Mutations in a helical minibinder against toxin CcdB

CcdB is a bacterial toxin that poisons DNA gyrase. The site considered here combines loops, strands and a helix.

Target sequence: MARFDVYANPGNHAATTPYLLDVQSDLLNGLDSRMVIPLRSLKHFPKVKLSTQLTPIFTIEGEKYLLETPKMGAIPLRVLKSHVTSLAQAQDQITAAMDFLFQGY

Starting binder, 94 residues: SIEEQFRFVERMIERLRSIFEALVRELERRGDERSLRILREYFEEQMRRIRSLIEEARRNPERARRDLRDARRALNEAFLLFMHILQFLRQENQ

Modelled complex:
């Protein structure tokens, strides 16, 4: 389990947001919870995004997904069972999105 | 002004301490010593990093804007984490 790993979303919104992005620091891997951001399917659920910096778009298995940064939240660790891929190569873009969430206050 | 940015960072530190203390109380109430140990260690490491950035910013005015931005980023990340963990723990009790 590493920061920026992508998991299948088993929850009740899985159709709209099929994946969860783990954004929790590796220093906190011992906790029973993980901080995640949902990844929205743009193919099936298009959305007019607010900002490319705030809600970047990633390709997973050939399809486009929107990182819904404002919907960040903690979930039980046991929910994250189905590892799909890693977005670690995009870490600068992801951390910039999280930082952008707070620049405007 | 740069002095306003220093004051803003200090206020953010106060807010982070406050939320961390609430998190500590909740973890103590639950008897979750393992999580408390992990989160306290994380908090102390972030505070060391933030203090180092502030000290560097005071010594090196040409770098102060960048150092204070980096301090704000560390504070924001920690605050988000603590807020969401605290909310998660409180929802589990209900």
């Amino acid at each position: 389990m590493a920061r920026f790993d992508v998991y299948a979303n088993p929850g009740n919104h899985a159709a709209t947001t099929p994946y969860l992005l783990d954004v929790q620091s590796d220093l906190l891997n011992g906790l029973d919870s993980r901080m995640v951001i949902p990844l929205r399917s743009l193919k099936h659920f298009p959305k007019v995004k607010l900002s490319t910096q705030l809600t970047p778009i990633f390709t997973i298995e050939g399809e486009k997904y929107l990182l819904e940064t404002p919907k960040m939240g903690a979930i039980p660790l046991r929910v994250l069972k189905s590892h799909v891929t890693s977005l670690a190569q995009a870490q600068d873009q992801i951390t910039a999105a999280m930082d952008f969430l707070f620049q405007g206050y | 002004s740069i002095e306003e940015q220093f004051r803003f960072v200090e206020r953010m530190i106060e807010r982070l301490r406050s939320i961390f203390e609430a998190l500590v109380r909740e973890l103590e109430r639950r008897g979750d010593e393992r999580s408390l140990r992990i989160l306290r260690e994380y908090f102390e490491e972030q505070m060391r990093r933030i203090r180092s950035l502030i000290e560097e910013a005071r010594r090196n005015p040409e770098r102060a804007r960048r150092d204070l931005r980096d301090a704000r980023r560390a504070l924001n990340e920690a605050f988000l984490l603590f807020m969401h963990i605290l909310q998660f723990l409180r929802q589990e009790n209900q």

On the target, the site includes the loop stretch from Ser25 to Asp32, strand residues Ser33, Met35 and Gly73 to Pro76, and a helix bearing Met98, Asp99 and Phe102. The binder meets it mainly with its second and third helices. All structures and changes in binding described here are computed, not measured. Each step applies mutations to the running best, initially the starting binder.

In step 1, predicted engagement of the target by the N76W, F88K variant wanes sharply. In the third helix of the starting binder, Asn76 touches target Phe102, and Phe88 lies against target Ser33, Ala74, Ile75 and Pro76. The variant has no reliable bound structure. A charged lysine may suit this largely nonpolar patch poorly, though the bulky tryptophan could also be responsible.

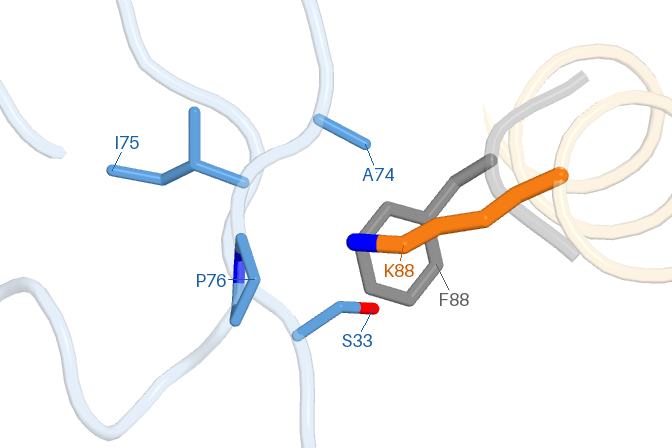
F88K beside target Ser33, Ala74, Ile75 and Pro76, with the old side chain gray, the new one orange and target residues blue. Throughout, dashed lines are the polar contacts of just the one model drawn; only those that persist from model to model count as bonds in the text.

Step 2 alters the binder by L80I and L81R, and its predicted grip is greatly loosened. Binder Leu80 originally meets target Met72 and Phe102, while Leu81 meets target Gln24 and Leu28. No dependable placement emerges for the variant. Isoleucine branches close to the backbone and arginine brings charge, and either might disturb this hydrophobic contact.

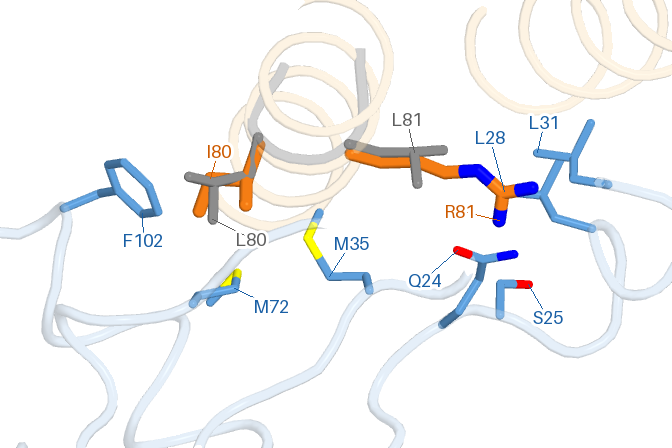
L80I and L81R laid onto the earlier design's pose, near target Gln24, Leu28, Met72 and Phe102.

The computed binding call for L80K with F88E, in step 3, is a large loss. Both mutations put charges where hydrophobic side chains meet the target, and the binder's position becomes uncertain. The cost of stripping water from charged groups is a plausible cause.

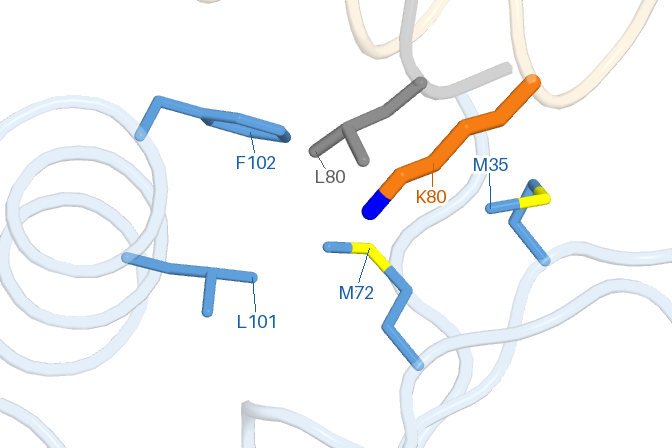
L80K with target Met35, Met72, Leu101 and Phe102.

Step 4 brings R34Y, E77F and E92R. Relative to the running best, predicted affinity is much lowered. In the starting binder, second-helix Arg34 hydrogen-bonds to the backbone of target Gly30, Glu77 forms a salt bridge with target Arg3, and Glu92 has no lasting contact. Two polar partners are thus replaced at once, but with no trustworthy complex the loss cannot be assigned.

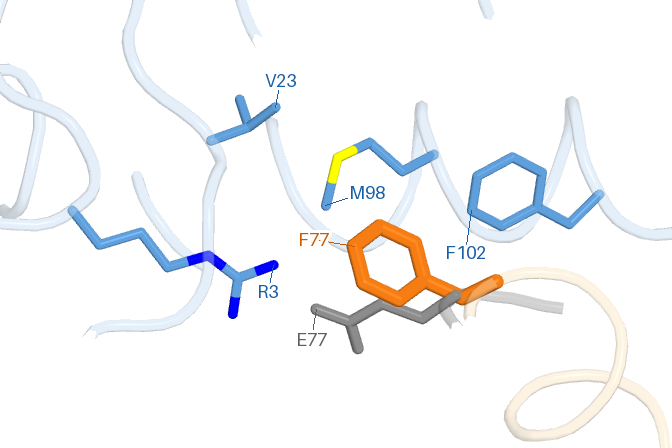
E77F with target Arg3, Val23, Met98 and Phe102.

In step 5, modelled engagement by the E45T, E77D, E92Y variant wanes. Binder positions 45 and 92 make no sustained contact before or after. The shorter Asp77 loses the salt bridge to target Arg3 and sits near target Asp99, so repulsion between like charges is a likely contributor.

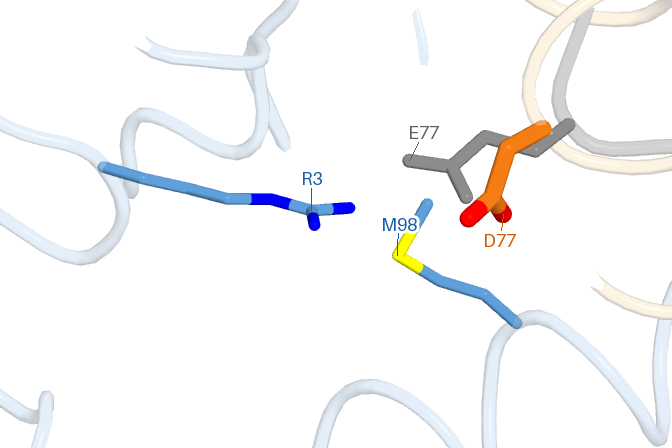
E77D with target Arg3 and Met98.

Step 6 alters the binder by L39F and N76W, greatly loosening its predicted grip. Second-helix Leu39 originally rests against target Leu31, and Asn76 against target Phe102. Both replacements are larger and may crowd these contacts, although the variant yields no reliable structure in which to check.

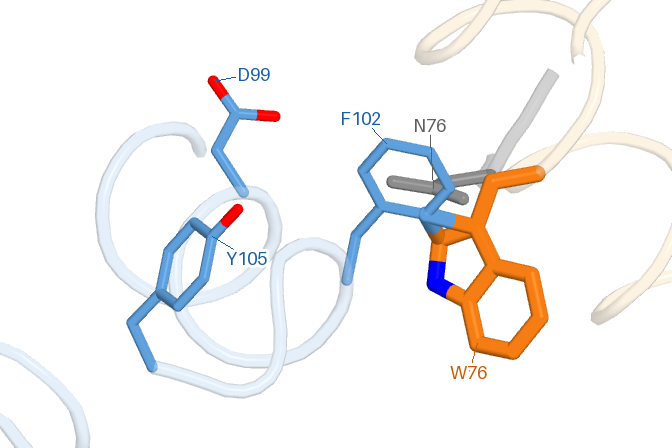
N76W with target Asp99, Phe102 and Tyr105.

The predicted call for L80Q with F88V, in step 7, is a large loss. The binding arrangement is unresolved. Glutamine places a polar amide where leucine meets target Met72 and Phe102, and valine, though hydrophobic, is probably too short to span the patch covered by binder Phe88.

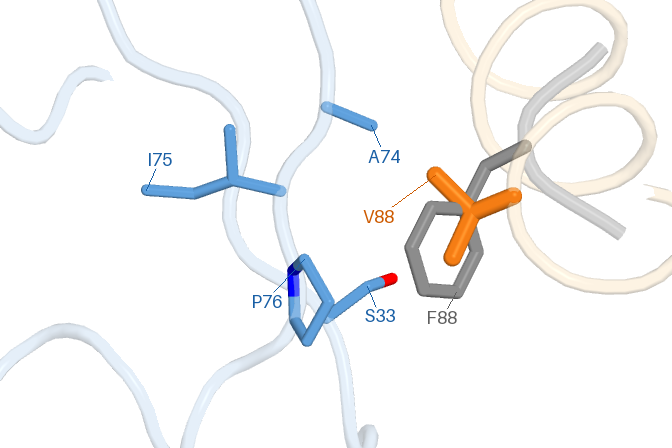
F88V with target Ser33, Ala74, Ile75 and Pro76.

Consider N76D with F88N, step 8. Expected affinity falls far below that of the running best, and no convincing complex forms. Aspartate adds a charge at the contact with target Phe102, while asparagine gives up the broad ring face at binder position 88. Either could account for the result.

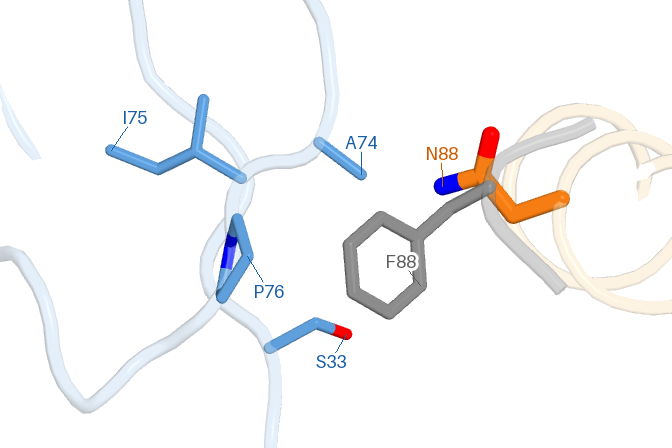
F88N with target Ser33, Ala74, Ile75 and Pro76.

In step 9, predicted engagement by the R73E, L80F variant persists about unchanged. Binder Arg73 forms a salt bridge with target Asp99, and Glu73 instead sets a like charge against it. Binder Phe80 keeps target Phe102 and exchanges Met72 for Tyr105. The aromatic contact may offset the repulsion, or neither change may matter much.

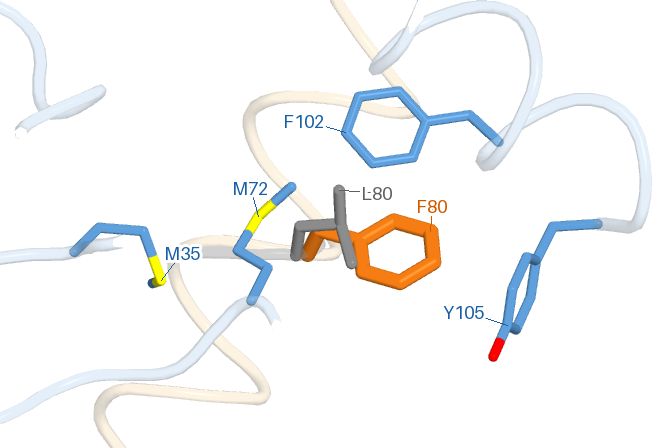
L80F with target Met35, Met72, Phe102 and Tyr105.

Step 10 alters the binder by I38F, N76L and L81W, and its modelled grip is greatly loosened. Binder Ile38 originally nestles against target Leu28, Gly30 and Leu31, with binder Leu81 also touching Leu28. The variant cannot be placed with confidence. Large rings on both helices may overfill the space around this loop, and the effect of Leu76 is inseparable from theirs.

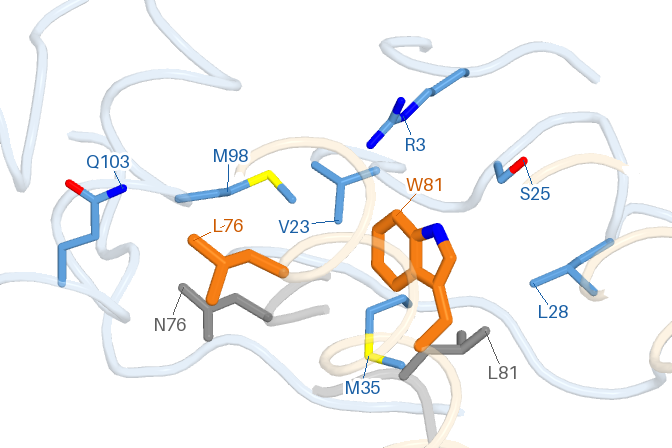
L81W and N76L, with target residues including Ser25, Leu28, Met35 and Met98.

The computed call for L39R with Y42R, in step 11, is a large loss. These second-helix positions originally cover target Leu31, Leu27 and Leu28. No credible bound structure remains, perhaps because two charged arginines make poor partners for a cluster of leucines.

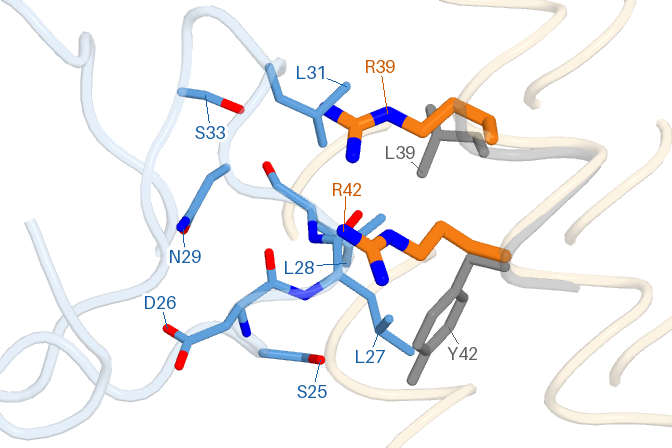
Y42R and L39R laid onto the earlier design's pose, near target Leu27, Leu28 and Leu31.

Step 12 brings E77W and F88Y. Relative to the running best, predicted affinity is raised. Binder Trp77 trades the salt bridge with target Arg3 for nonpolar contact with target Met98. Tyr88 retains the phenylalanine's contacts, while binder His84 stops leaning on target Met72. The added hydrophobic contact may explain the gain, but neither mutation is tested alone. Both are carried forward.

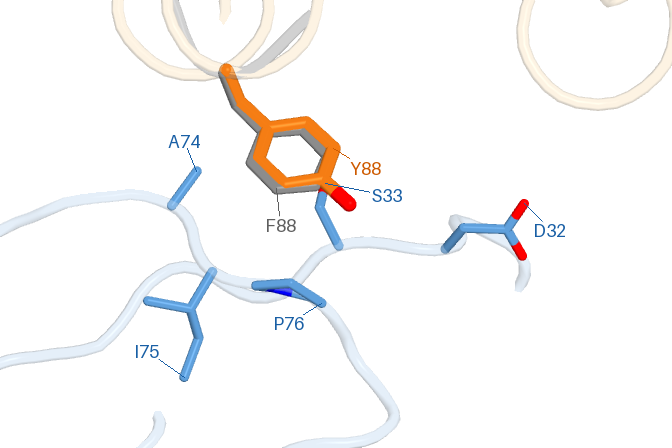
F88Y with target Asp32, Ser33, Ala74, Ile75 and Pro76.

In step 13, predicted engagement by the L80A, L81Q variant intensifies greatly. Binder Ala80 lets go of target Met72 but still touches Phe102. Gln81 keeps the contacts that leucine now makes with target Leu28 and Met35, and adds hydrogen bonding to target Ser25, including its backbone. The second helix also gains contacts, with binder Leu39, Tyr42 and Glu45 reaching target Leu28, Ser25 and Leu27, respectively. The smaller alanine may let the binder settle closer, with glutamine supplying a polar partner. The pair joins the running best.

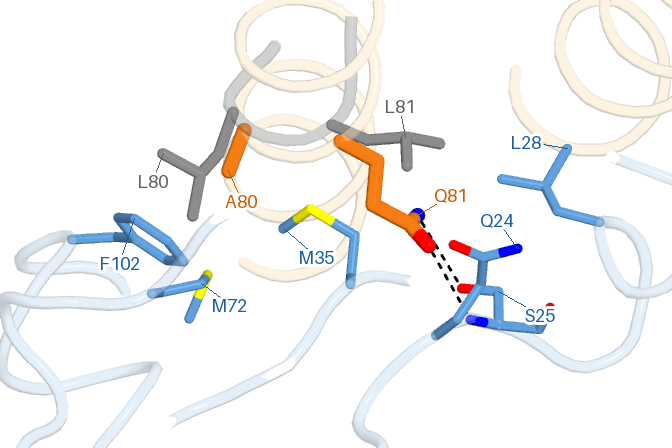
L81Q and L80A, with target residues including Ser25, Leu28, Met35 and Phe102.

Step 14 alters the binder by E4A, Q81P and I85Y, and its predicted grip is tightened. First-helix position 4 has no persistent target contact either way. Binder Pro81 keeps target Leu28 and Met35 but forfeits the hydrogen bonding to Ser25, and the second helix loses its recent gains. Where binder Ile85 only grazes the target, Tyr85 lies against target Leu31 and Ser33. Binder Trp77 now also contacts target Thr95 and Asp99, hydrogen-bonding to the latter. These additions seem to outweigh the losses, although proline usually strains a helix. All three mutations are retained.

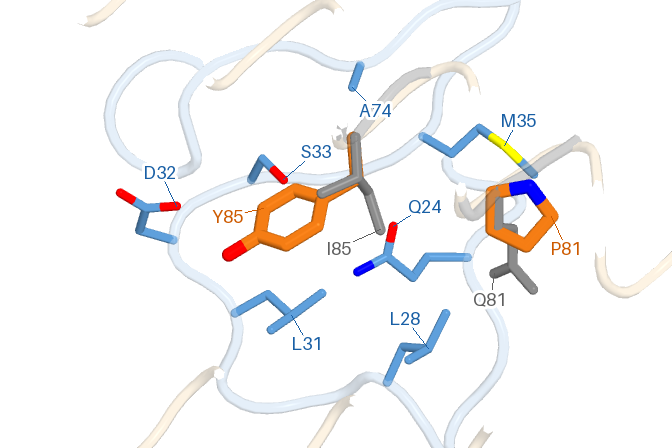
Q81P and I85Y, with target Leu28, Leu31, Ser33 and Met35 among the residues drawn.

The modelled call for Q46R with E92I, in step 15, is a large loss. Binder Gln46 only brushes target Leu27, and Glu92 now sits near the like-charged target Asp32. Removing that repulsion might be expected to help, yet the variant has no dependable placement. The contacts do not explain this result.

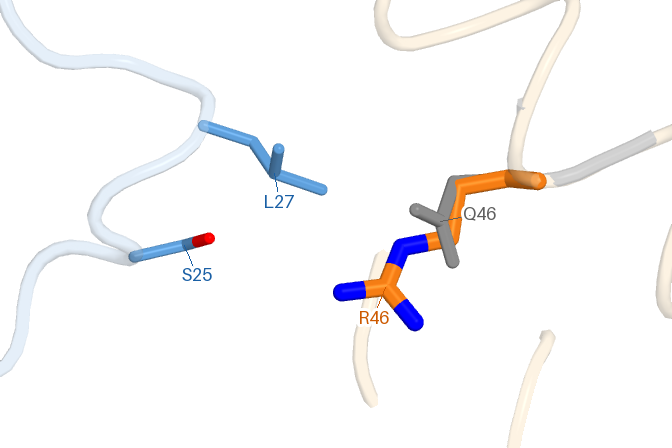
Q46R laid onto the earlier design's pose, near target Ser25 and Leu27.

Consider Y85D with Y88W, step 16. Predicted affinity is much lowered, and the bound arrangement is uncertain. Aspartate replaces the ring lying against target Leu31 with a short, charged group. Tryptophan is bulkier than binder Tyr88 and lacks its hydroxyl, at a position that now hydrogen-bonds to the backbone of target Asp32. Either change could spoil the fit.

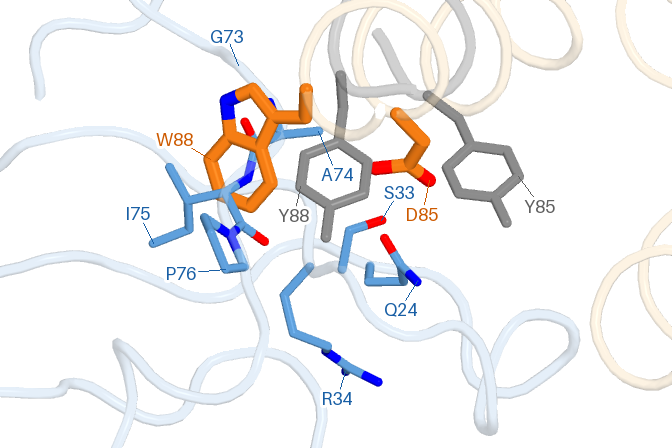
Y88W and Y85D laid onto the earlier design's pose, near target Ser33, Ala74, Ile75 and Pro76.

In step 17, computed engagement by the Y42A, E45I variant persists about unchanged. Binder Ala42 keeps target Leu27 but loses Leu28, while Ile45 meets Leu27 more fully than glutamate does. Binder Gln46 and Phe82 pick up target Leu27 and Leu28, respectively, as Pro81 loses Leu28 and Tyr88 loses its hydrogen bond. Coverage of the loop appears merely redistributed, and the running best stands.

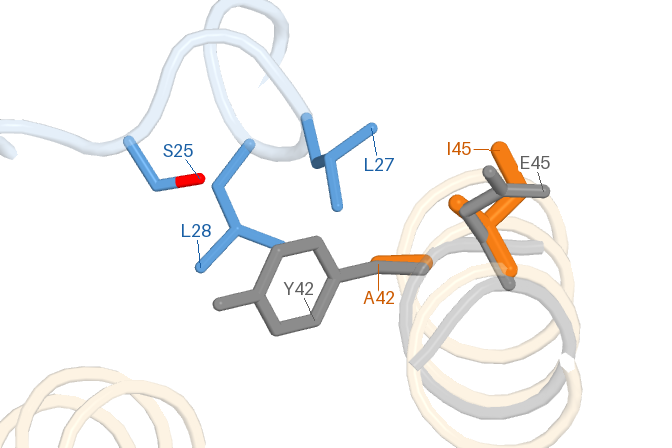
Y42A and E45I with target Ser25, Leu27 and Leu28.

Step 18 alters the binder by R73M and Y85F, and its predicted grip is greatly loosened. Binder Met73 touches target Asp99 and Gln103 but cannot form the salt bridge. Phe85 keeps target Leu31 and Ser33 while lacking the hydroxyl. The lost bridge is a candidate cause, but it also disappears in step 9 without a net penalty, so the contacts do not settle the matter.

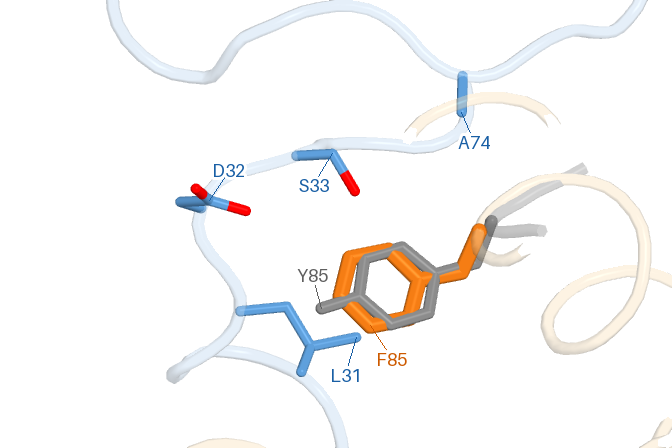
Y85F with target Leu31, Asp32, Ser33 and Ala74.

The best design overall comes from step 14 and differs from the start by E4A, E77W, L80A, L81P, I85Y and F88Y. Its modelled interface is confident, and its predicted binding is far better than that of the starting binder.

Final sequence: SIEAQFRFVERMIERLRSIFEALVRELERRGDERSLRILREYFEEQMRRIRSLIEEARRNPERARRDLRDARRALNWAFAPFMHYLQYLRQENQ

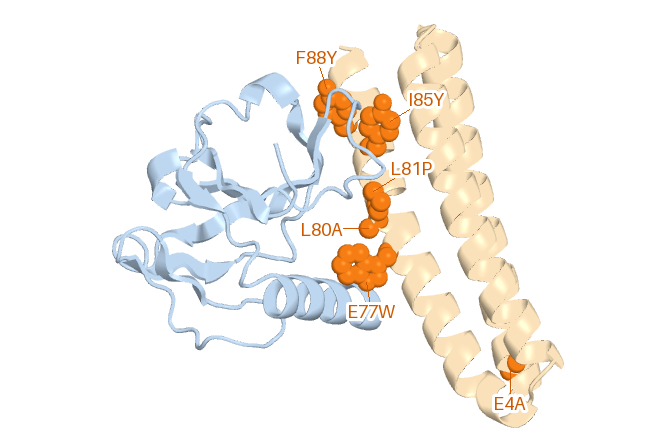
The final complex, with the target pale blue, the binder pale orange and side chains that differ from the start as orange spheres.

Against CcdB, the predictions favor an interface carried by the binder's third helix, though every preference is inferred from combined mutations. They favor tryptophan at 77 against target Thr95, Met98, Asp99 and Phe102, alanine at 80, and proline or glutamine at 81 against target Leu28 and Met35. Tyrosines at 85 and 88 cover target Leu31, Ser33 and Ala74 to Pro76, beside binder His84, which meets target Met35, Met72 and Gly73. Binder Arg73 and Asn76 are best retained facing target Asp99 and Phe102. On the second helix, Arg34 hydrogen-bonds to target Gly30, and Ile38 and Tyr42 provide hydrophobic cover for the leucine-rich loop, with some latitude at 42.

The predictions disfavor variants that put charges at binder positions 39, 42, 80, 81, 85 or 88, aspartate at 77, or large rings at 38, 39, 76 or 81. At 88, they favor a single aromatic ring over smaller or larger side chains.